The surface this antibody covers belongs to a thioredoxin domain-containing protein from Hippea. It spans a short loop, the strand leading into it and the neighbouring helices, and it mixes hydrophobic side chains with charged ones.

Target: MKELDSKEEFESFIQNKKPSIVVFSTHDCATCKPVKDKIASRFKDIDAANIYLDDVRELAGELSIFNVPVVCIYLEGKELYRFIRVFSLDKIEEKINRIMEFI

Starting heavy (VH) and light (VL) variable domains: VH: EVQLVESGGGLVQPGGSLRLSCAASGFTLSDYVIHWVRQAPGKGLEWVAYIYPLQDDTSYADSVKGRFTISADTSKNTAYLQMNSLRAEDTAVYYCARDNGLDFGTLDYWGQGTLVTVSS VL: DIQMTQSPSSLSASVGDRVTITCRASQSISNDLAWYQQKPGKAPKLLIYSASTLQSGVPSRFSGSRSGTDFTLTISSLQPEDFATYYCQQNYSDPLTFGQGTKVEIK

Computed backbone of the complex, before any changes:
Amino acid sequence: MKELDSKEEFESFIQNKKPSIVVFSTHDCATCKPVKDKIASRFKDIDAANIYLDDVRELAGELSIFNVPVVCIYLEGKELYRFIRVFSLDKIEEKINRIMEFI
Amino acid sequence: EVQLVESGGGLVQPGGSLRLSCAASGFTLSDYVIHWVRQAPGKGLEWVAYIYPLQDDTSYADSVKGRFTISADTSKNTAYLQMNSLRAEDTAVYYCARDNGLDFGTLDYWGQGTLVTVSS
Amino acid sequence: DIQMTQSPSSLSASVGDRVTITCRASQSISNDLAWYQQKPGKAPKLLIYSASTLQSGVPSRFSGSRSGTDFTLTISSLQPEDFATYYCQQNYSDPLTFGQGTKVEIK
């Protein structure tokens, strides 16, 4: 899974014309690693990245992300869906499939 | 101490309705995914539905979709299962269970169950 | 839906025996499998999650392992209190599905 090291890398990554997944985490988040691993395994054909919000603190405030993990689906720079802390990967897949039907 | 207590079970005729309650204590309900799992007499376990109150996220088994509605009242720390258009095959002990929040779909605390009997 | 097939359906064993229960998934589910113990008239109790992680407060005689789509619950030395029905459950994909159960009887 790609690691985004700055706000600029994040802003570039999400501009894709196909759906992209961003995992928002922190370095001390014990539950974030399993989430990253499961996303990478389940969505091999989808561009997915992780960003550590404790390395890019201004982004956490801008996105109103107060608890991790958070998983977002982006299309052309816009957040389409947000999943907070606990979620079924099937719900993420449903949203990706829905997006793919309309692009 | 984490505790879940189901109530509202009973005898009902086919086509009838019941509302089950799942009262939570020892944790904040809205922070966890709550599941309903049922067990027909002498049979195995069948997942029914879940709710994540923080995101108002719900899901249902195909066997109950359109007939059952899961909900939560966070001010009462209680989840509910509204069961409509009940059928004989809905006869079961209904458990509410808490997702462990570490590995979605893993149920670490269960209530004692409440029996629903659908019979003419 | 992912089908979970347990074997055996029932077994009888003596106190102190090593007991093995298996569960087969109808597709790959990674390590997304839990084991539950249910005693008569009681709710299920979580024993193991993520295939091999022991739930807090569960005795160390219980262990779980995976080989491909085959999952195993092992009780290294059966105790009288282990009389119960055991269920596996996958949490890889919705709907969550359980095996049909394995009844363990103590002779």
């Amino acid at each position: 899974m790609k690691e985004l090291d700055s706000k600029e890398e994040f802003e570039s990554f999400i501009q894709n014309k196909k759906p992209s997944i961003v995992v928002f985490s922190t370095h001390d988040c014990a539950t974030c690693k399993p989430v990253k691993d499961k996303i990478a395994s389940r969505f091999k054909d989808i561009d997915a990245a992780n960003i550590y919000l404790d390395d890019v603190r201004e982004l956490a405030g801008e996105l109103s992300i107060f608890n991790v993990p958070v998983v977002c689906i982006y299309l052309e720079g816009k957040e389409l869906y947000r999943f907070i802390r606990v979620f079924s990967l099937d719900k993420i897949e449903e949203k990706i499939n829905r997006i793919m039907e309309f692009i | 101490e984490v505790q879940l207590v189901e109530s509202g079970g009973g005898l009902v005729q086919p086509g009838g309705s019941l509302r089950l309650s799942c009262a939570a204590s020892g944790f904040t309900l809205s922070d966890y995914v709550i599941h309903w799992v049922r067990q027909a007499p002498g049979k195995g376990l069948e997942w029914v539905a879940y709710i994540y109150p923080l995101q108002d996220d719900t899901s249902y088994a195909d066997s109950v979709k359109g007939r059952f509605t899961i909900s939560a009242d966070t001010s009462k720390n209680t989840a509910y299962l509204q069961m409509n258009s009940l059928r004989a095959e809905d006869t079961a002990v209904y458990y509410c269970a808490r997702d462990n929040g570490l590995d979605f779909g893993t149920l670490d605390y269960w209530g004692q169950g409440t029996l629903v009997t659908v019979s003419s | 839906d992912i089908q979970m097939t347990q074997s055996p359906s029932s077994l009888s064993a003596s106190v102190g025996d090593r007991v093995t229960i298996t569960c087969r998934a109808s597709q790959s589910i990674s390590n997304d499998l839990a084991w539950y113990q249910q005693k008569p008239g009681k709710a299920p109790k979580l024993l193991i999650y993520s295939a091999s992680t022991l739930q807090s407060g569960v005795p160390s005689r219980f262990s779980g392992s995976r080989s491909g789509t085959d999952f195993t619950l092992t009780i290294s030395s059966l105790q009288p209190e282990d009389f119960a029905t055991y269920y596996c459950q996958q949490n890889y994909s919705d709907p969550l599905t359980f095996g049909q159960g394995t009844k363990v009887e103590i002779k």

Residues are numbered sequentially along each chain, not by an antibody scheme. Every structure and outcome here is computed, not measured, with each effect judged by comparing predicted interfaces. The starting design is our first lead.

## Step 1: heavy S59T

With heavy S59T, predicted binding is essentially unchanged. Ser59, in CDR-H2, only grazes target Lys91, whereas threonine hydrogen-bonds to it. That lysine already has partners in heavy Asp57 and Thr58, so another may add little. We keep serine.

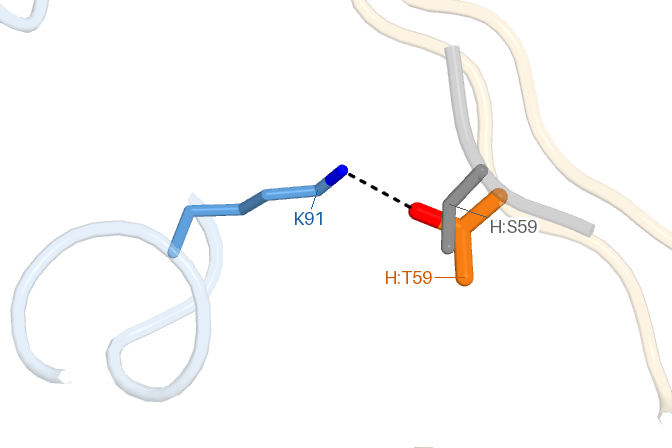
Heavy S59T beside target Lys91, with the old side chain gray, the new one orange and target residues blue. Throughout, dashed lines are the polar contacts of just the one model drawn; the text goes by what most predictions agree on, which may be fewer bonds.

## Step 2: heavy Y50R/light Y92I

The modelled interface deteriorates sharply under heavy Y50R/light Y92I. Heavy Tyr50 lies at the fringe of target Ser88 and Lys91, while light Tyr92 hydrogen-bonds through its backbone to target Arg42. The variant cannot be placed reliably, and we discard it without knowing which substitution is responsible.

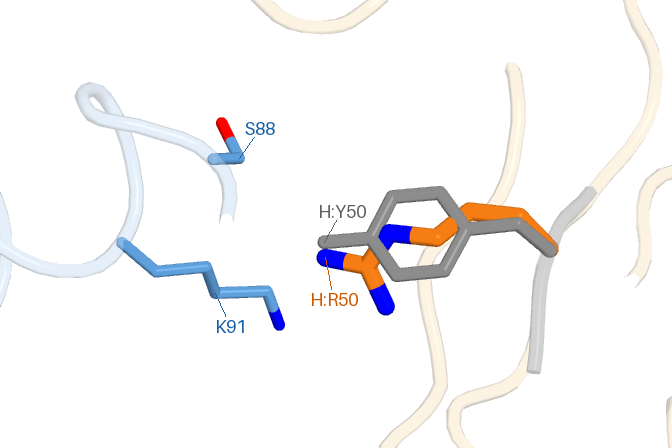
Heavy Y50R, overlaid on the earlier design's pose, with target Ser88 and Lys91.

## Step 3: heavy F104T

Heavy F104T greatly reduces predicted binding. Phe104, in CDR-H3, rests against Val86, Phe87 and Ser88 of the target loop. With threonine, no dependable pose emerges, probably because a small polar side chain cannot cover that largely hydrophobic patch. Phenylalanine stays.

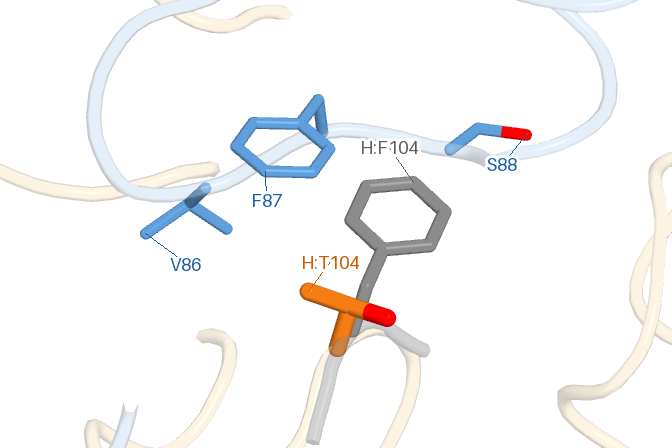
Heavy F104T, overlaid on the earlier design's pose, with target Val86, Phe87 and Ser88.

## Step 4: heavy D57K/G101Y

For heavy D57K/G101Y, predicted binding falls steeply. Asp57 forms a salt bridge with target Lys91, and Gly101 just reaches target Val86. The variant's placement is uncertain. Charge repulsion from lysine or crowding by tyrosine could be the cause, and neither is kept.

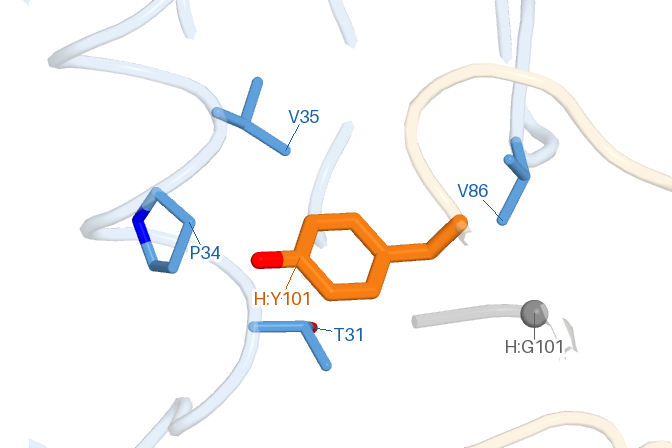
Heavy G101Y with target Thr31, Pro34, Val35 and Val86.

## Step 5: light D94W

Light D94W makes the modelled interface much worse. Asp94, in CDR-L3, hydrogen-bonds to target Ser88 and, through its backbone, to target Asp90, despite their like charges. Tryptophan leaves no trustworthy pose, suggesting that this polar spot suits a compact hydrogen-bonding group. We retain aspartate.

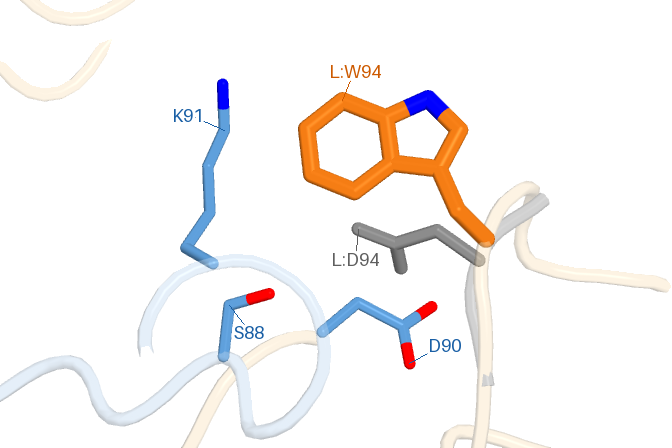
Light D94W with target Ser88, Asp90 and Lys91.

## Step 6: heavy D99G

Predicted binding is heavily reduced by heavy D99G. Asp99 hardly meets target Val86, so its contacts do not explain why the glycine variant lacks a reliable pose. Perhaps it helps shape CDR-H3, and glycine loosens that loop. The current lead stands.

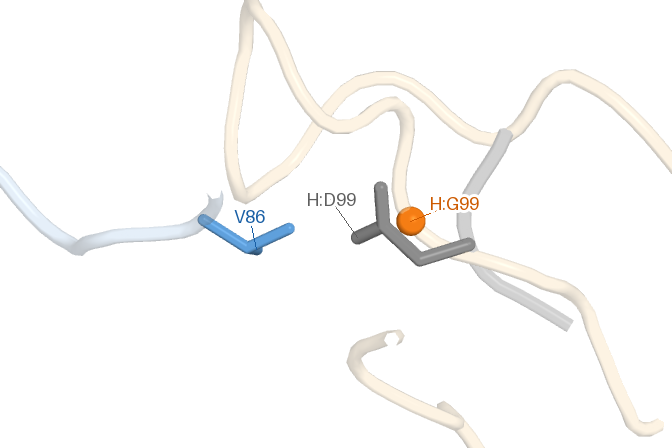
Heavy D99G near target Val86.

## Step 7: light Y92W

With light Y92W, the modelled interface improves. Tryptophan keeps the backbone hydrogen bond to target Arg42 and adds packing against Ser41, Arg42 and Leu89. Light Asp32 also settles against target Lys38. The broader ring plausibly covers more of this helix edge, and the variant becomes the current lead.

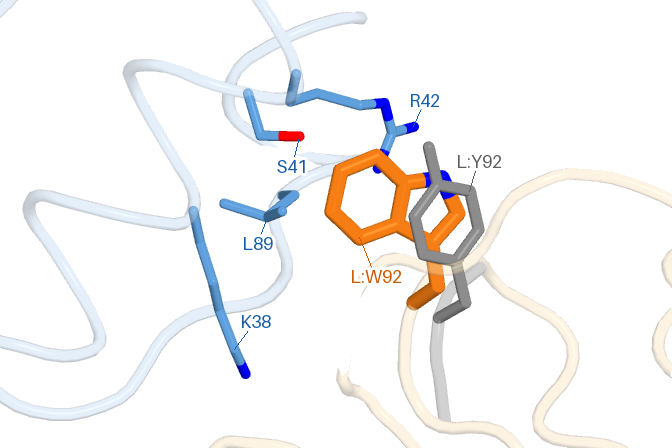
Light Y92W with target Lys38, Ser41, Arg42 and Leu89.

## Step 8: heavy Y50E

The modelled interface deteriorates severely with heavy Y50E. Glutamate might seem a good partner for nearby target Lys91, yet no convincing pose results. Tyr50's faint contacts cannot account for this, so its ring may instead support the surrounding binder loops. We keep it.

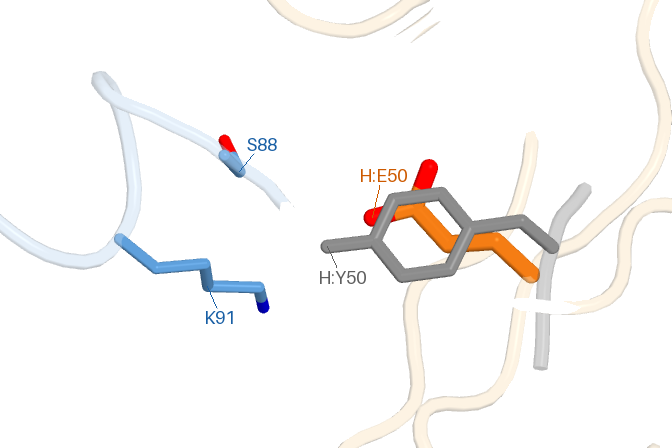
Heavy Y50E near target Ser88 and Lys91.

## Step 9: heavy Y52L

Heavy Y52L brings a large drop in predicted binding. Tyr52, in CDR-H2, hydrogen-bonds to the backbone of target Ile84 and lies against Val86. Leucine offers neither hydroxyl nor ring, which may be why the complex cannot be modelled with confidence. Tyrosine remains.

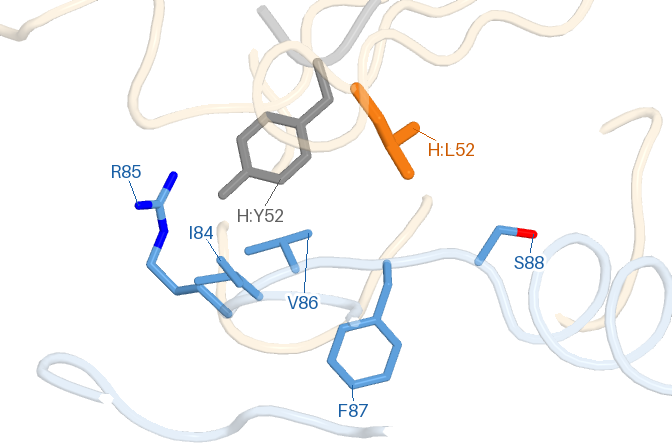
Heavy Y52L with target residues Ile84 through Ser88.

## Step 10: heavy G101S/L102G/light S93R

Predicted binding is improved by heavy G101S/L102G/light S93R. Heavy Ser101 gains a hydrogen bond to target Arg85, while Gly102 gives up leucine's packing on target Thr31. Light Arg93 trades serine's hydrogen bond to target Asp90 for salt bridges with Asp90 and Glu93, and leans on the like-charged Arg42.

The recently gained packing on target Lys38 and Leu89 is lost. We cannot divide the credit, and all three substitutions enter the current lead.

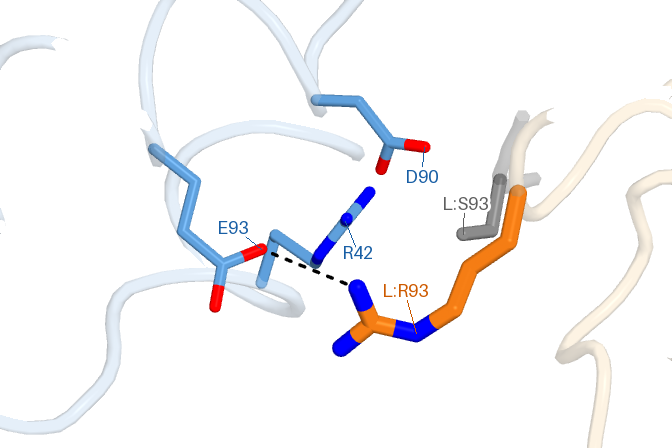
Light S93R with target Arg42, Asp90 and Glu93.

## Step 11: heavy Y50W/light R93L

Under heavy Y50W/light R93L, predicted binding is drastically reduced, and the pose becomes unreliable. Leucine cannot reproduce arginine's salt bridges to target Asp90 and Glu93, and tryptophan may be too bulky for heavy position 50. Either could matter, and we drop both.

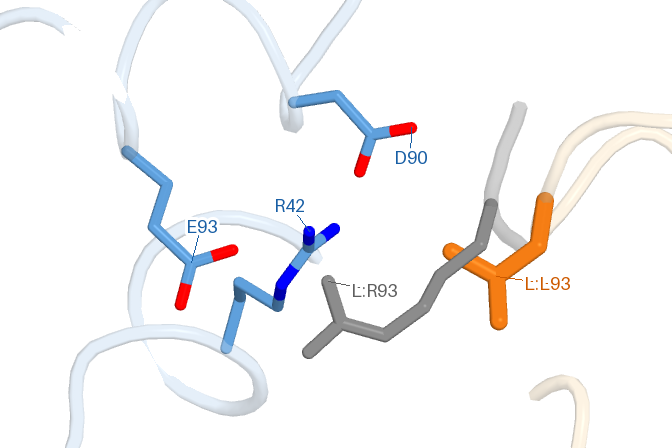
Light R93L with target Arg42, Asp90 and Glu93.

## Step 12: heavy G102L/light P95S

The modelled interface improves with heavy G102L/light P95S. Restoring leucine restores packing on target Thr31, while light position 95 makes no lasting target contact as proline or serine. Heavy Asp31 and Ser101 lose their hydrogen bonds to target Arg85, and light Arg93 eases off Arg42.

The gain could come from leucine's packing or a more flexible CDR-L3. Both substitutions carry forward.

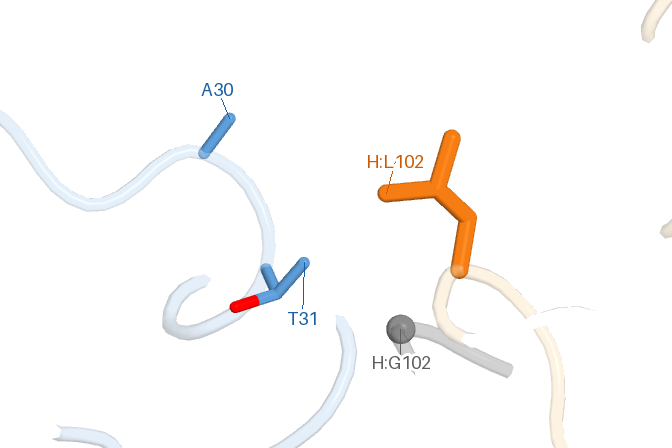
Heavy G102L with target Ala30 and Thr31.

## Step 13: heavy G105R

Heavy G105R improves predicted binding. Glycine has no stable contact here, but arginine reaches the backbone of target Phe87 and hydrogen-bonds to it. Heavy Phe104 shifts its packing from target Ser88 to Val35, while heavy Leu54 and Leu102 loosen from Ile84 and Thr31. The new bond and the more hydrophobic seat for Phe104 seem to outweigh those losses, giving us a new lead.

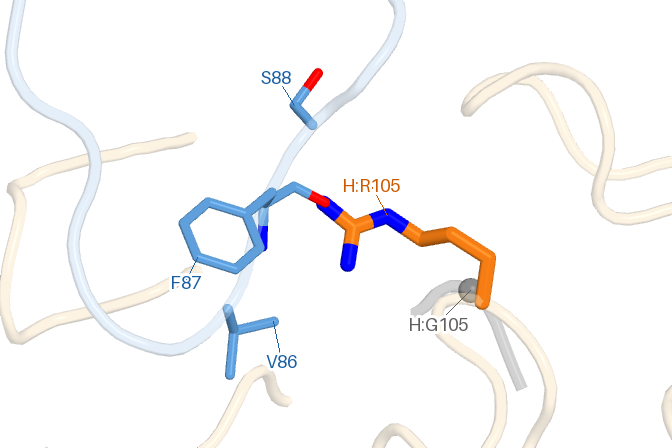
Heavy G105R with target Val86, Phe87 and Ser88.

## Step 14: heavy S101I/light W92Y

Heavy S101I/light W92Y leaves predicted binding about the same. Isoleucine packs against target Thr31, which serine only brushes, and heavy Leu54 returns to target Ile84. Light Tyr92 matches tryptophan's backbone bond and packing at target Arg42. The effects may cancel, or both may be small here. We adopt neither.

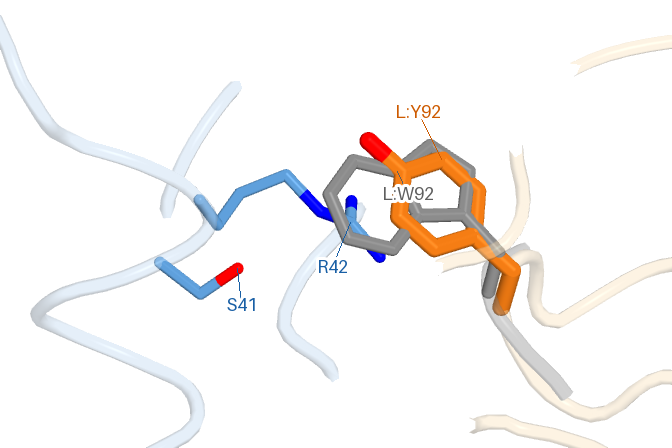
Light W92Y with target Ser41 and Arg42.

## Step 15: heavy L102F

The modelled interface holds steady with heavy L102F. Leucine now only skims target Ala30, Thr31 and Pro34, whereas phenylalanine packs on the first two. Extra bulk apparently earns little at this edge, so leucine stays.

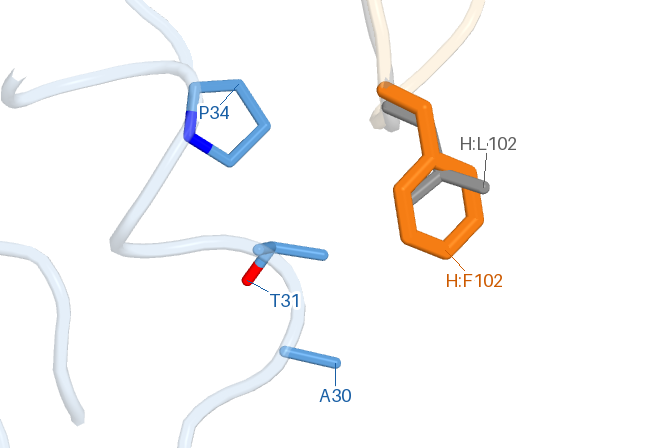
Heavy L102F with target Ala30, Thr31 and Pro34.

## Step 16: light R93K

After light R93K, predicted binding is virtually unchanged. In the current lead, arginine again packs on target Arg42 and bridges to Asp90 and Glu93. Lysine loses those contacts but stays near Arg42, so the particular salt bridges seem dispensable when the positive charge remains. We keep arginine.

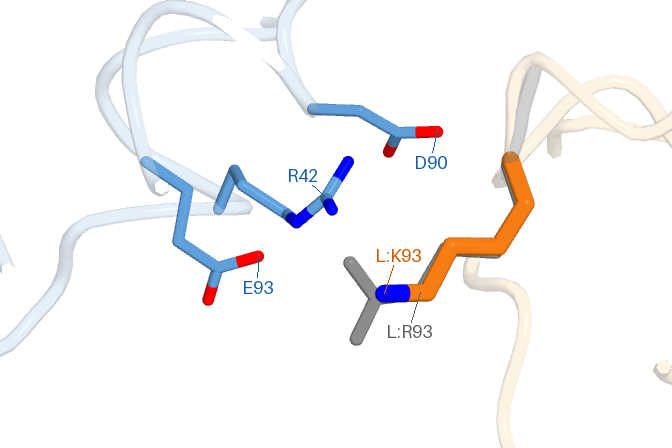
Light R93K with target Arg42, Asp90 and Glu93.

## Step 17: heavy Y50R/L102I/R105G

With heavy Y50R/L102I/R105G, the modelled interface deteriorates badly. Arg50 and Ile102 make only glancing contact with target Ser88 and Pro34, and Gly105 forfeits the bond to the Phe87 backbone. Heavy Val33 leaves target Val86, and heavy Tyr52 and Gln55 lose bonds to the backbones of Ile84 and Arg82, respectively. No single substitution can be blamed, and none is kept.

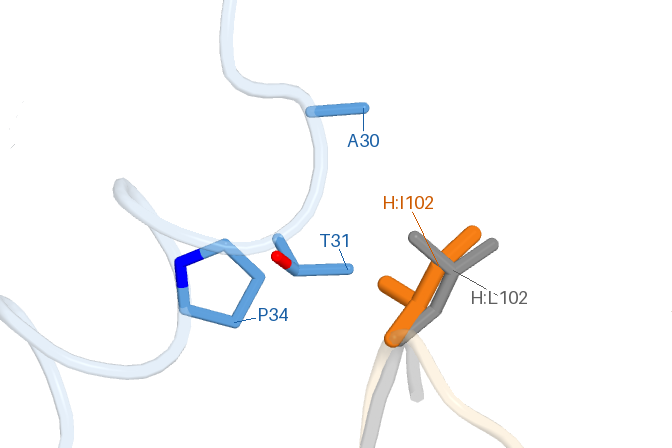
Heavy L102I with target Ala30, Thr31 and Pro34.

## The design and its target

The best design comes from step 13. It carries heavy G101S/G105R and light Y92W/S93R/P95S, and its confidently modelled interface is far better than the starting one.

Final sequences: VH: EVQLVESGGGLVQPGGSLRLSCAASGFTLSDYVIHWVRQAPGKGLEWVAYIYPLQDDTSYADSVKGRFTISADTSKNTAYLQMNSLRAEDTAVYYCARDNSLDFRTLDYWGQGTLVTVSS VL: DIQMTQSPSSLSASVGDRVTITCRASQSISNDLAWYQQKPGKAPKLLIYSASTLQSGVPSRFSGSRSGTDFTLTISSLQPEDFATYYCQQNWRDSLTFGQGTKVEIK

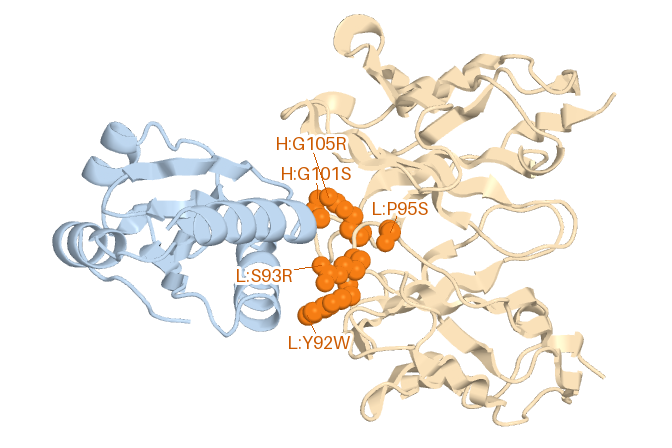
The whole final complex, with the target pale blue, the binder pale orange and side chains that differ from the start as orange spheres.

So what does this target want? The predictions favor aromatic side chains around its Val86 loop: heavy Phe104 against Val35, Val86 and Phe87, and heavy Tyr52 against Val86, helped by heavy Val33. They also favor hydrogen bonds to the target's exposed backbone, from heavy Tyr52 and Gln55 along the strand and from heavy Arg105 at Phe87.

Around that centre, binder acids meet target bases: heavy Asp31 with Arg85, heavy Asp57 with Lys91, and heavy Asp103 and light Asp32 with Lys38. On the light chain, the models prefer an aromatic at 92 beside target Arg42, ideally tryptophan, and a compact aspartate at 94 for target Ser88. Position 93 accepts arginine or lysine.

The predictions argue against shrinking heavy Phe104 or Tyr52, putting bulk at light 94, or disturbing heavy Asp99 and Tyr50, though those two scarcely meet the target. Every variant lacking Tyr50 fares far worse, although only glutamate is tested alone. Extra contacts from heavy 59 or a larger ring at heavy 102 bring no clear gain in predicted binding.